Client: My target is a DUF952 domain-containing protein from Bacillus: MITKVIIKRNWEIAKVNGEINEASLKEEGFIHCSFLKQALKVAEKHFSHEEDVLLLTIDPSLIKAEIKYELASNGQEYPHVYGVIHIDAIVDVTSLRSR

My starting antibody Fv, numbered sequentially along each chain, is: VH: EVQLVESGAEVKKPGASVKVSCKASGYNANRLTITWVRQAPGQGLEWMGWISFRNGETNYAQRLQGRVTMTTDTSTSTAYMELRSLRSDDTAVYYCARLIMFTGPGSTFWFDPWGQGTLVTVSS VL: DIQMTQSPSSLSASVGDRVTITCRASQSIDEQLNWYQQKPGKAPKLLISAYGILRSGVPSRFSGSGSGTDFTLTISSLQPDDFATYYCQQSLRFPATFGQGTKLEIK

Consultant: All structures and binding effects here are model predictions, so experiments could show something different.

Client: What happens to predicted binding with F to L at position H:102 and W to M at position H:110?

Consultant: It likely stays put, so the starting design remains the template. In CDR-H3, H:F102 lies against target M1, L36 and T57, whereas leucine keeps only L36. Methionine at H:110 largely gives up tryptophan's contact with L36. A new hydrogen bond from H:T103 to the target's M1 backbone may compensate.

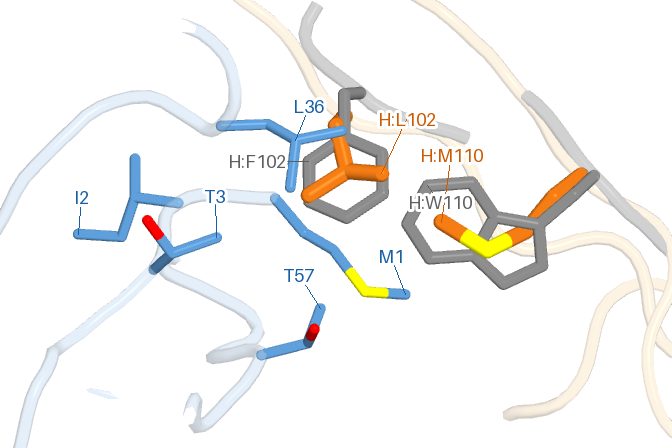
H:F102L and H:W110M near target M1, L36 and T57, with old side chains gray, new ones orange and target residues blue. Only one of the repeated predictions is pictured each time, with dashes for its possible hydrogen bonds; the description keeps to bonds found in a majority of the models.

Client: Can I order R to K at position H:54 and S to N at position L:56 without worrying about losing binding?

Consultant: Yes, predicted binding improves, and this candidate becomes the template. In CDR-L2, serine bonds to target T94 and S95, while asparagine's amide reaches the backbone of V93 and S95. L:R55 also gains a hydrogen bond to T94. Since H:54 in CDR-H2 loses its salt bridge to target D59, the light chain is the likelier source of the gain, though neither substitution appears alone.

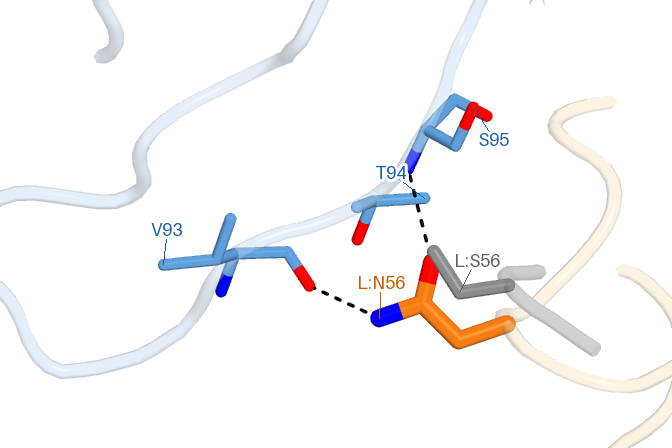
L:S56N beside target V93, T94 and S95.

Client: In what direction, if any, would M to D at position H:101 and Y to G at position L:51 move binding?

Consultant: Downward, by prediction, so the template stays. L:Y51 rests on L36 and K37 of a target helix, and glycine has no side chain to cover them. That loss probably outweighs the new backbone hydrogen bond between H:D101 and target M1.

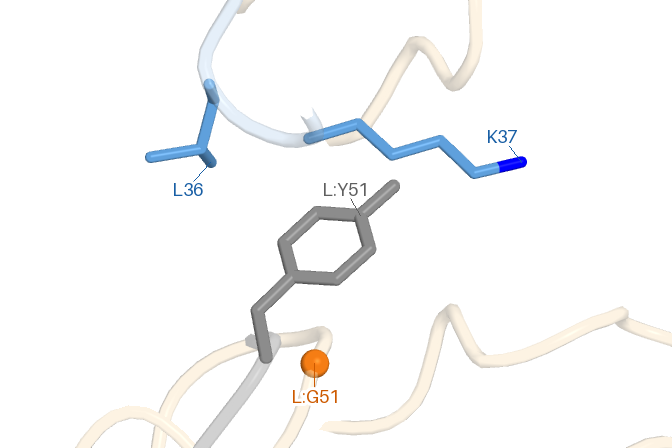
L:Y51G beside target L36 and K37.

Client: True or false: T to Q at position H:103 and P to E at position H:105 would boost predicted affinity.

Consultant: False; it goes down, and neither is kept. Proline sits against target F35, but neither new residue holds a lasting contact. A charged glutamate is plausibly a poor partner for that aromatic ring, even with L:D30 gaining a salt bridge to target K37.

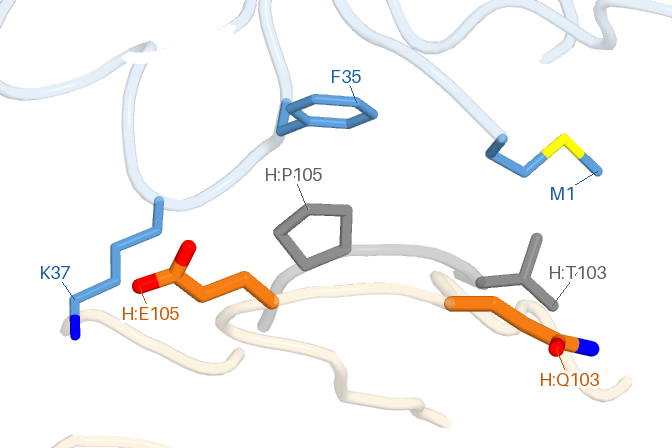
H:T103Q and H:P105E near target M1, F35 and K37.

Client: Would F to Y at position H:102 and T to I at position H:103 be a step backward?

Consultant: Yes, predicted binding worsens, so both are dropped. Tyrosine adds hydrogen bonds to the target backbone at M1 and L36, and isoleucine bonds to M1 through its own backbone. However, H:102 leaves target T57, H:W110 leaves L36, and L:R55 loses its bond to T94. Extra hydrogen bonds need not mean a better fit.

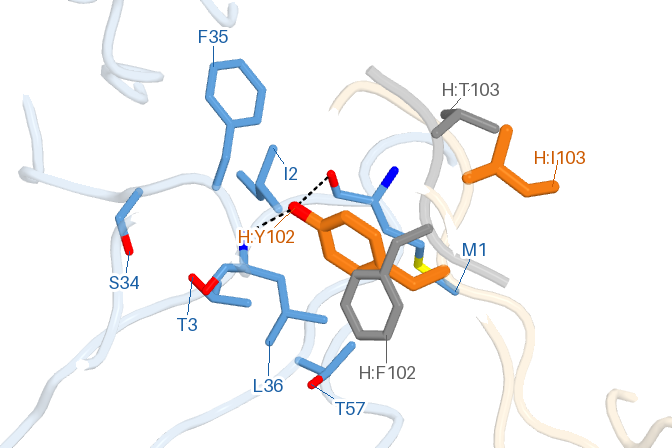
H:F102Y and H:T103I among target M1, I2, L36 and T57.

Client: What happens with R to N at position H:31 and M to K at position H:101?

Consultant: Binding likely goes up, making this the new template. In CDR-H1, asparagine gives up arginine's contacts with target L62 and D88. Meanwhile H:101 goes from grazing target M1 to a backbone hydrogen bond with it. That pairing may help, but aspartate also makes it in a losing candidate, so the cause remains uncertain.

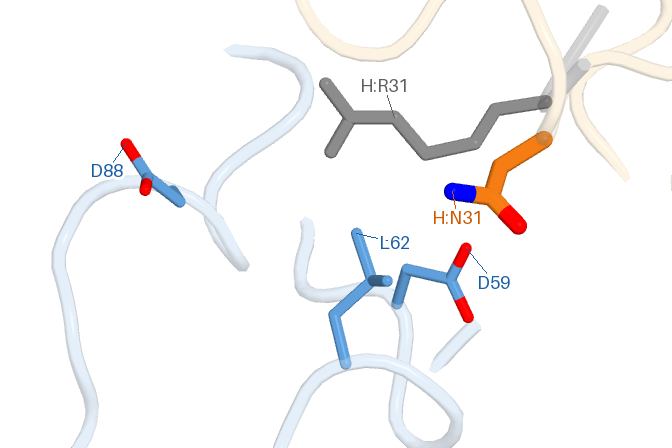
H:R31N near target D59, L62 and D88.

Client: Can I safely order F to V at position H:102 and G to Y at position H:104?

Consultant: No, predicted binding drops sharply, with no reliable bound arrangement, so the template stands. H:F102 spans target M1, T3, L36 and T57, which valine is probably too short to do. Tyrosine may also crowd the loop where glycine skims target F35.

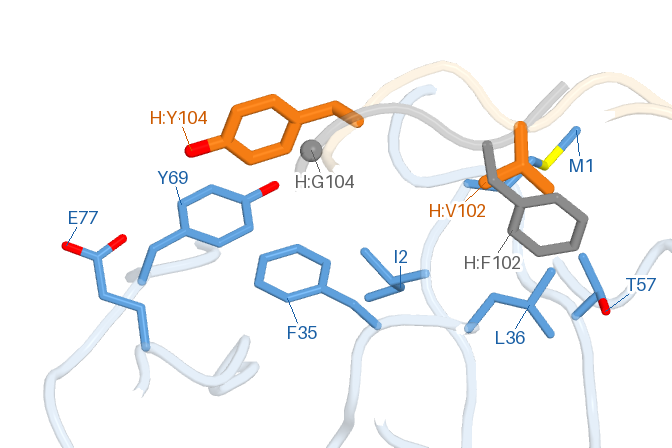
H:F102V and H:G104Y near target M1, F35, L36 and T57.

Client: Which way would T to N at position H:103 and G to N at position H:106 move binding?

Consultant: Neither way; it is predicted to stay put, as does the template. H:103 still only brushes target M1. H:N106 settles against target K37, and L:E31 gains a salt bridge to that lysine, without apparent benefit.

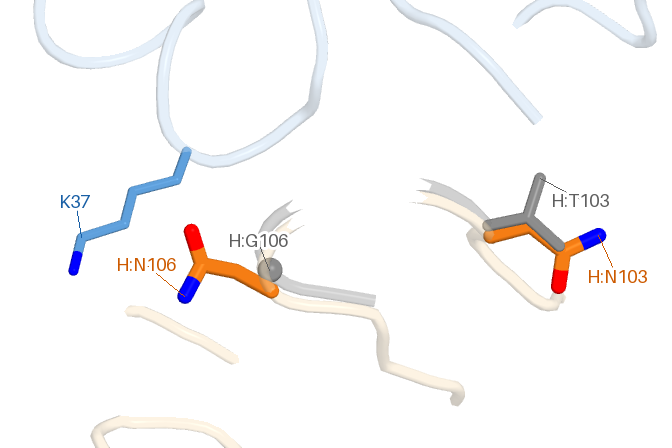
H:T103N and H:G106N with target K37.

Client: True or false: R to M at position H:98 and Y to V at position L:51 would raise predicted affinity.

Consultant: False; it falls steeply, no convincing complex emerges, and both are discarded. Methionine cannot reproduce arginine's hydrogen bond to the target's V91 backbone, and valine lacks tyrosine's reach over L36 and K37. Losing both anchors together may explain the size of the fall.

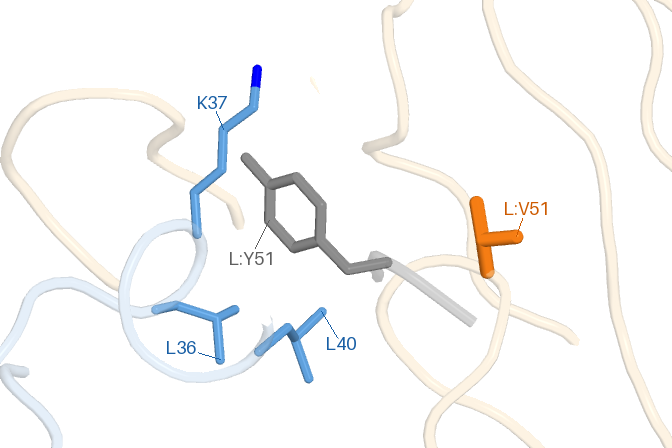
L:Y51V beside target L36, K37 and L40.

Client: Would W to F at position H:110 and Q to A at position L:32 be a step backward?

Consultant: No, a large predicted step forward, and this becomes the template. Phenylalanine drops tryptophan's contact with target L36 and merely grazes D92, while L:32 has no lasting target contact either way. The gains lie elsewhere: H:K54 and H:R98 form salt bridges to target D59 and D92, respectively, and H:I100 meets M1. The smaller side chains may let the loops settle better, though their contributions cannot be separated.

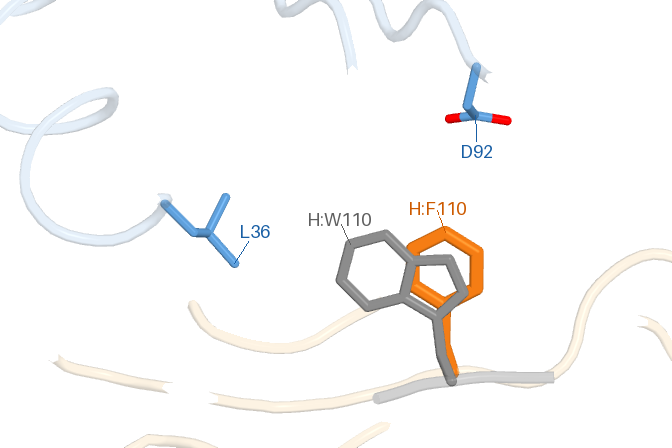
H:W110F near target L36 and D92.

Client: What happens with Y to N at position H:27 and P to V at position H:105?

Consultant: Binding likely stays put, and the template is unchanged. Valine preserves proline's nonpolar contact with target F35. Asparagine loses tyrosine's hydrogen bonds to target I87 and D88, and the contacts do not explain why that seems to cost nothing.

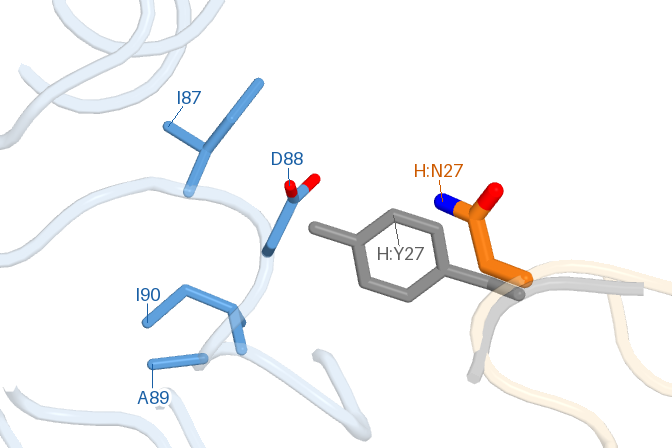
H:Y27N beside target I87 and D88.

Client: Can I order R to E at position H:98 and G to Y at position H:104 without losing binding?

Consultant: No, binding likely drops a long way, with no dependable pose, so neither is kept. H:R98 bonds to target V91 and pairs with D92, which glutamate would be expected to repel. Tyrosine at H:104 also features in an earlier collapse, so either substitution could be responsible.

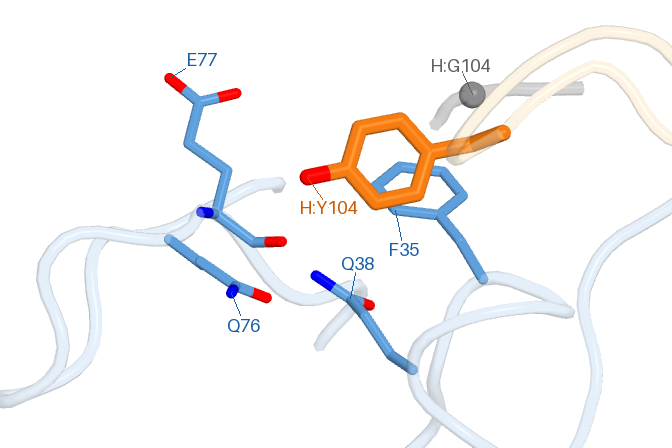
H:G104Y, laid onto the earlier design's pose, near target F35, Q76 and E77.

Client: In what direction would K to Y at position H:101 and T to D at position H:103 move binding?

Consultant: No direction in the predictions, so the template holds. H:103 loses its backbone hydrogen bond to target M1, but H:101 keeps its own. Aspartate, lysine and tyrosine all make that bond, suggesting it depends little on the side chain.

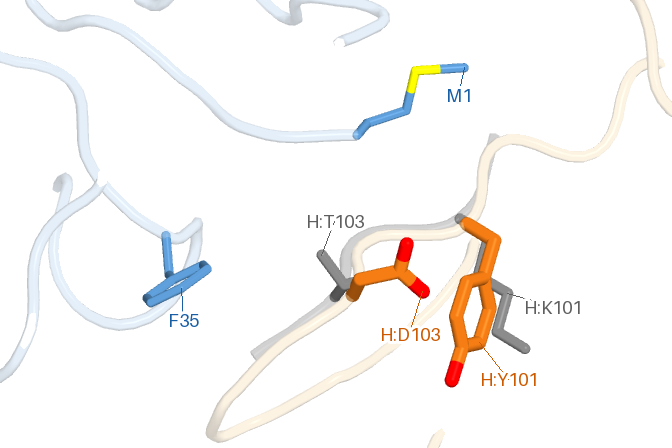
H:K101Y and H:T103D near target M1 and F35.

Client: True or false: N to Y at position H:28 and Y to V at position L:51 would boost predicted affinity.

Consultant: False; it goes down, and both are set aside. H:Y28 trades asparagine's bond to the target's D88 backbone for one to its side chain, and also leans on L62. But L:V51 loses hold of target L36, K37 and L40, which is probably the greater change.

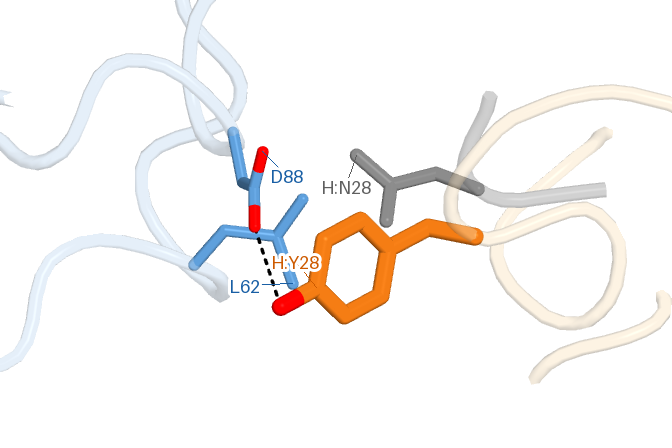
H:N28Y beside target L62 and D88.

Client: Would N to T at position H:31 and G to Y at position H:106 be a step backward?

Consultant: No, predicted binding is more like standing still, so the template stays. H:31 remains at the fringe of target D59 and L62. H:Y106 gains contact with target K37 while H:I100 loses M1, perhaps an even trade.

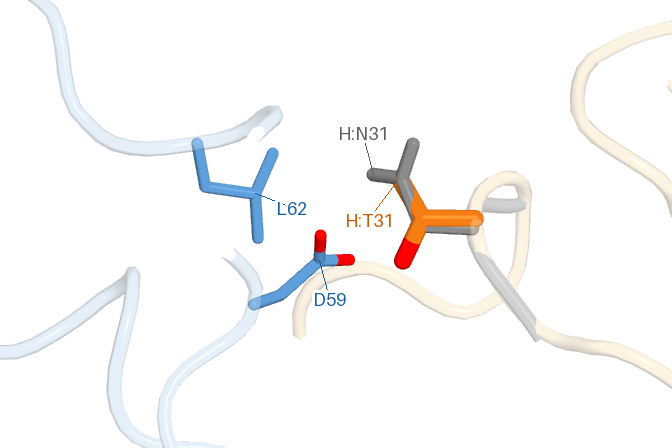
H:N31T near target D59 and L62.

Client: What happens with T to L at position H:103 and Y to D at position L:51?

Consultant: Binding likely goes down, so neither carries forward. Leucine keeps the backbone bond to target M1 and adds contact with I2 and F35. Aspartate forms a salt bridge to target K37, as does L:E31, but abandons L36 and L40. Charge pairing seems a poor replacement for covering those leucines.

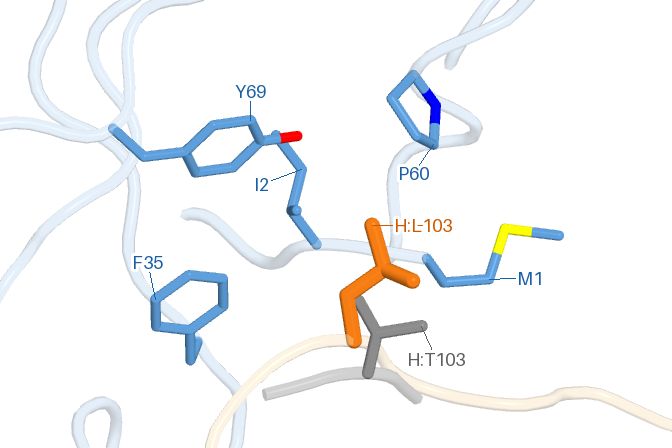
H:T103L among target M1, I2 and F35.

Client: Can I order T to G at position H:103 and Y to I at position L:51 without worry?

Consultant: No, binding likely drops, and the template stands. Glycine retains the backbone bond to target M1, but isoleucine loses tyrosine's grip on L36, K37 and L40. Being hydrophobic is apparently insufficient here without the ring's reach.

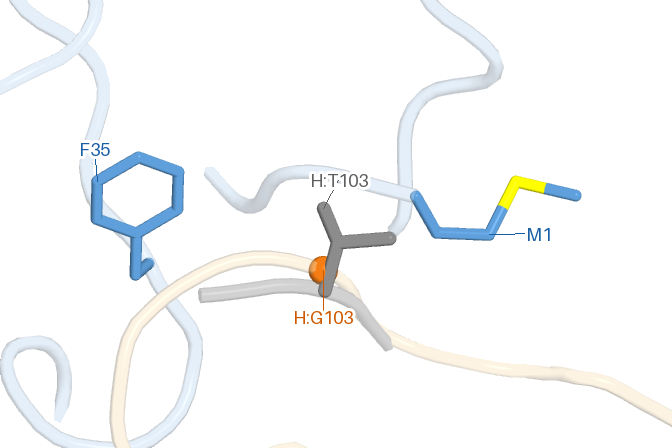
H:T103G near target M1 and F35.

Client: Which way would G to Y at position H:106 and R to K at position L:55 move binding?

Consultant: Downward, by prediction, so both are rejected. Tyrosine again meets target K37, and lysine keeps arginine's salt bridge to D92 and hydrogen bond to T94, so the contacts offer no explanation. Since H:Y106 appears in an earlier neutral candidate, suspicion falls tentatively on the lysine.

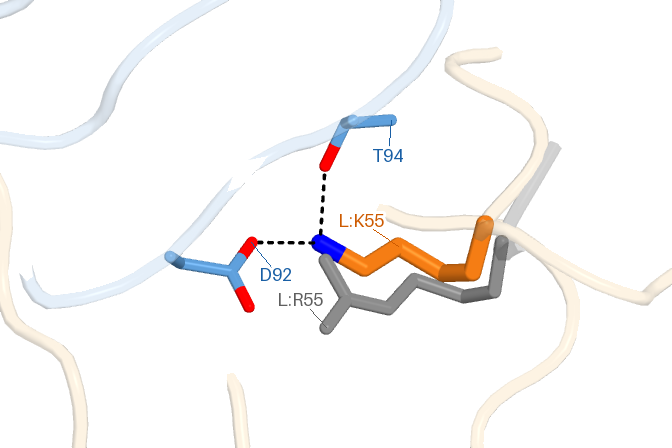
L:R55K beside target D92 and T94.

Client: Which design comes out best overall?

Consultant: The candidate that introduces H:F110 and L:A32, which also carries H:N31, H:K54, H:K101 and L:N56. It is predicted to bind far better than the start, with a confidently modelled interface: VH: EVQLVESGAEVKKPGASVKVSCKASGYNANNLTITWVRQAPGQGLEWMGWISFKNGETNYAQRLQGRVTMTTDTSTSTAYMELRSLRSDDTAVYYCARLIKFTGPGSTFFFDPWGQGTLVTVSS VL: DIQMTQSPSSLSASVGDRVTITCRASQSIDEALNWYQQKPGKAPKLLISAYGILRNGVPSRFSGSGSGTDFTLTISSLQPDDFATYYCQQSLRFPATFGQGTKLEIK

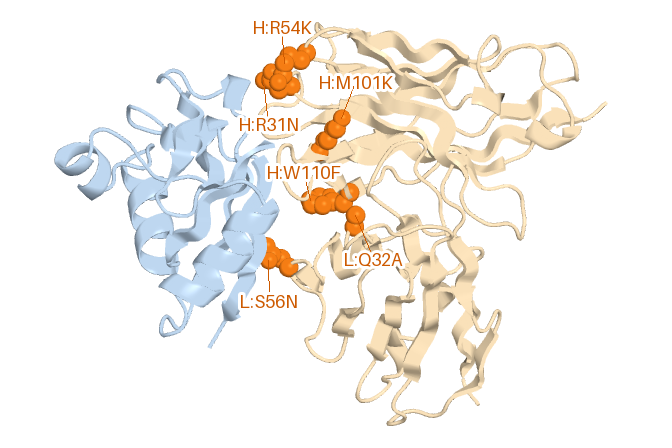
The final complex, with the target pale blue, the binder pale orange and side chains that differ from the start as orange spheres.

Client: What does this target want from a binder?

Consultant: The predictions favor nonpolar cover around target L36: tyrosine at L:51, phenylalanine at H:102, where leucine seems tolerable, and proline or valine at H:105 against F35. Along the target strand from V91 to S95, they favor arginines at H:98 and L:55 facing D92, with asparagine at L:56 bonding to the backbone. H:K54 pairs with target D59, while H:101 and H:103 hold M1 through their backbones. The smaller H:F110 and L:A32 are favored as a pair.

They argue against replacing L:Y51 or H:R98, putting tyrosine at H:104 or glutamate at H:105, and expecting much from extra contacts to target K37. Because the substitutions come in pairs, each single-position preference remains an inference.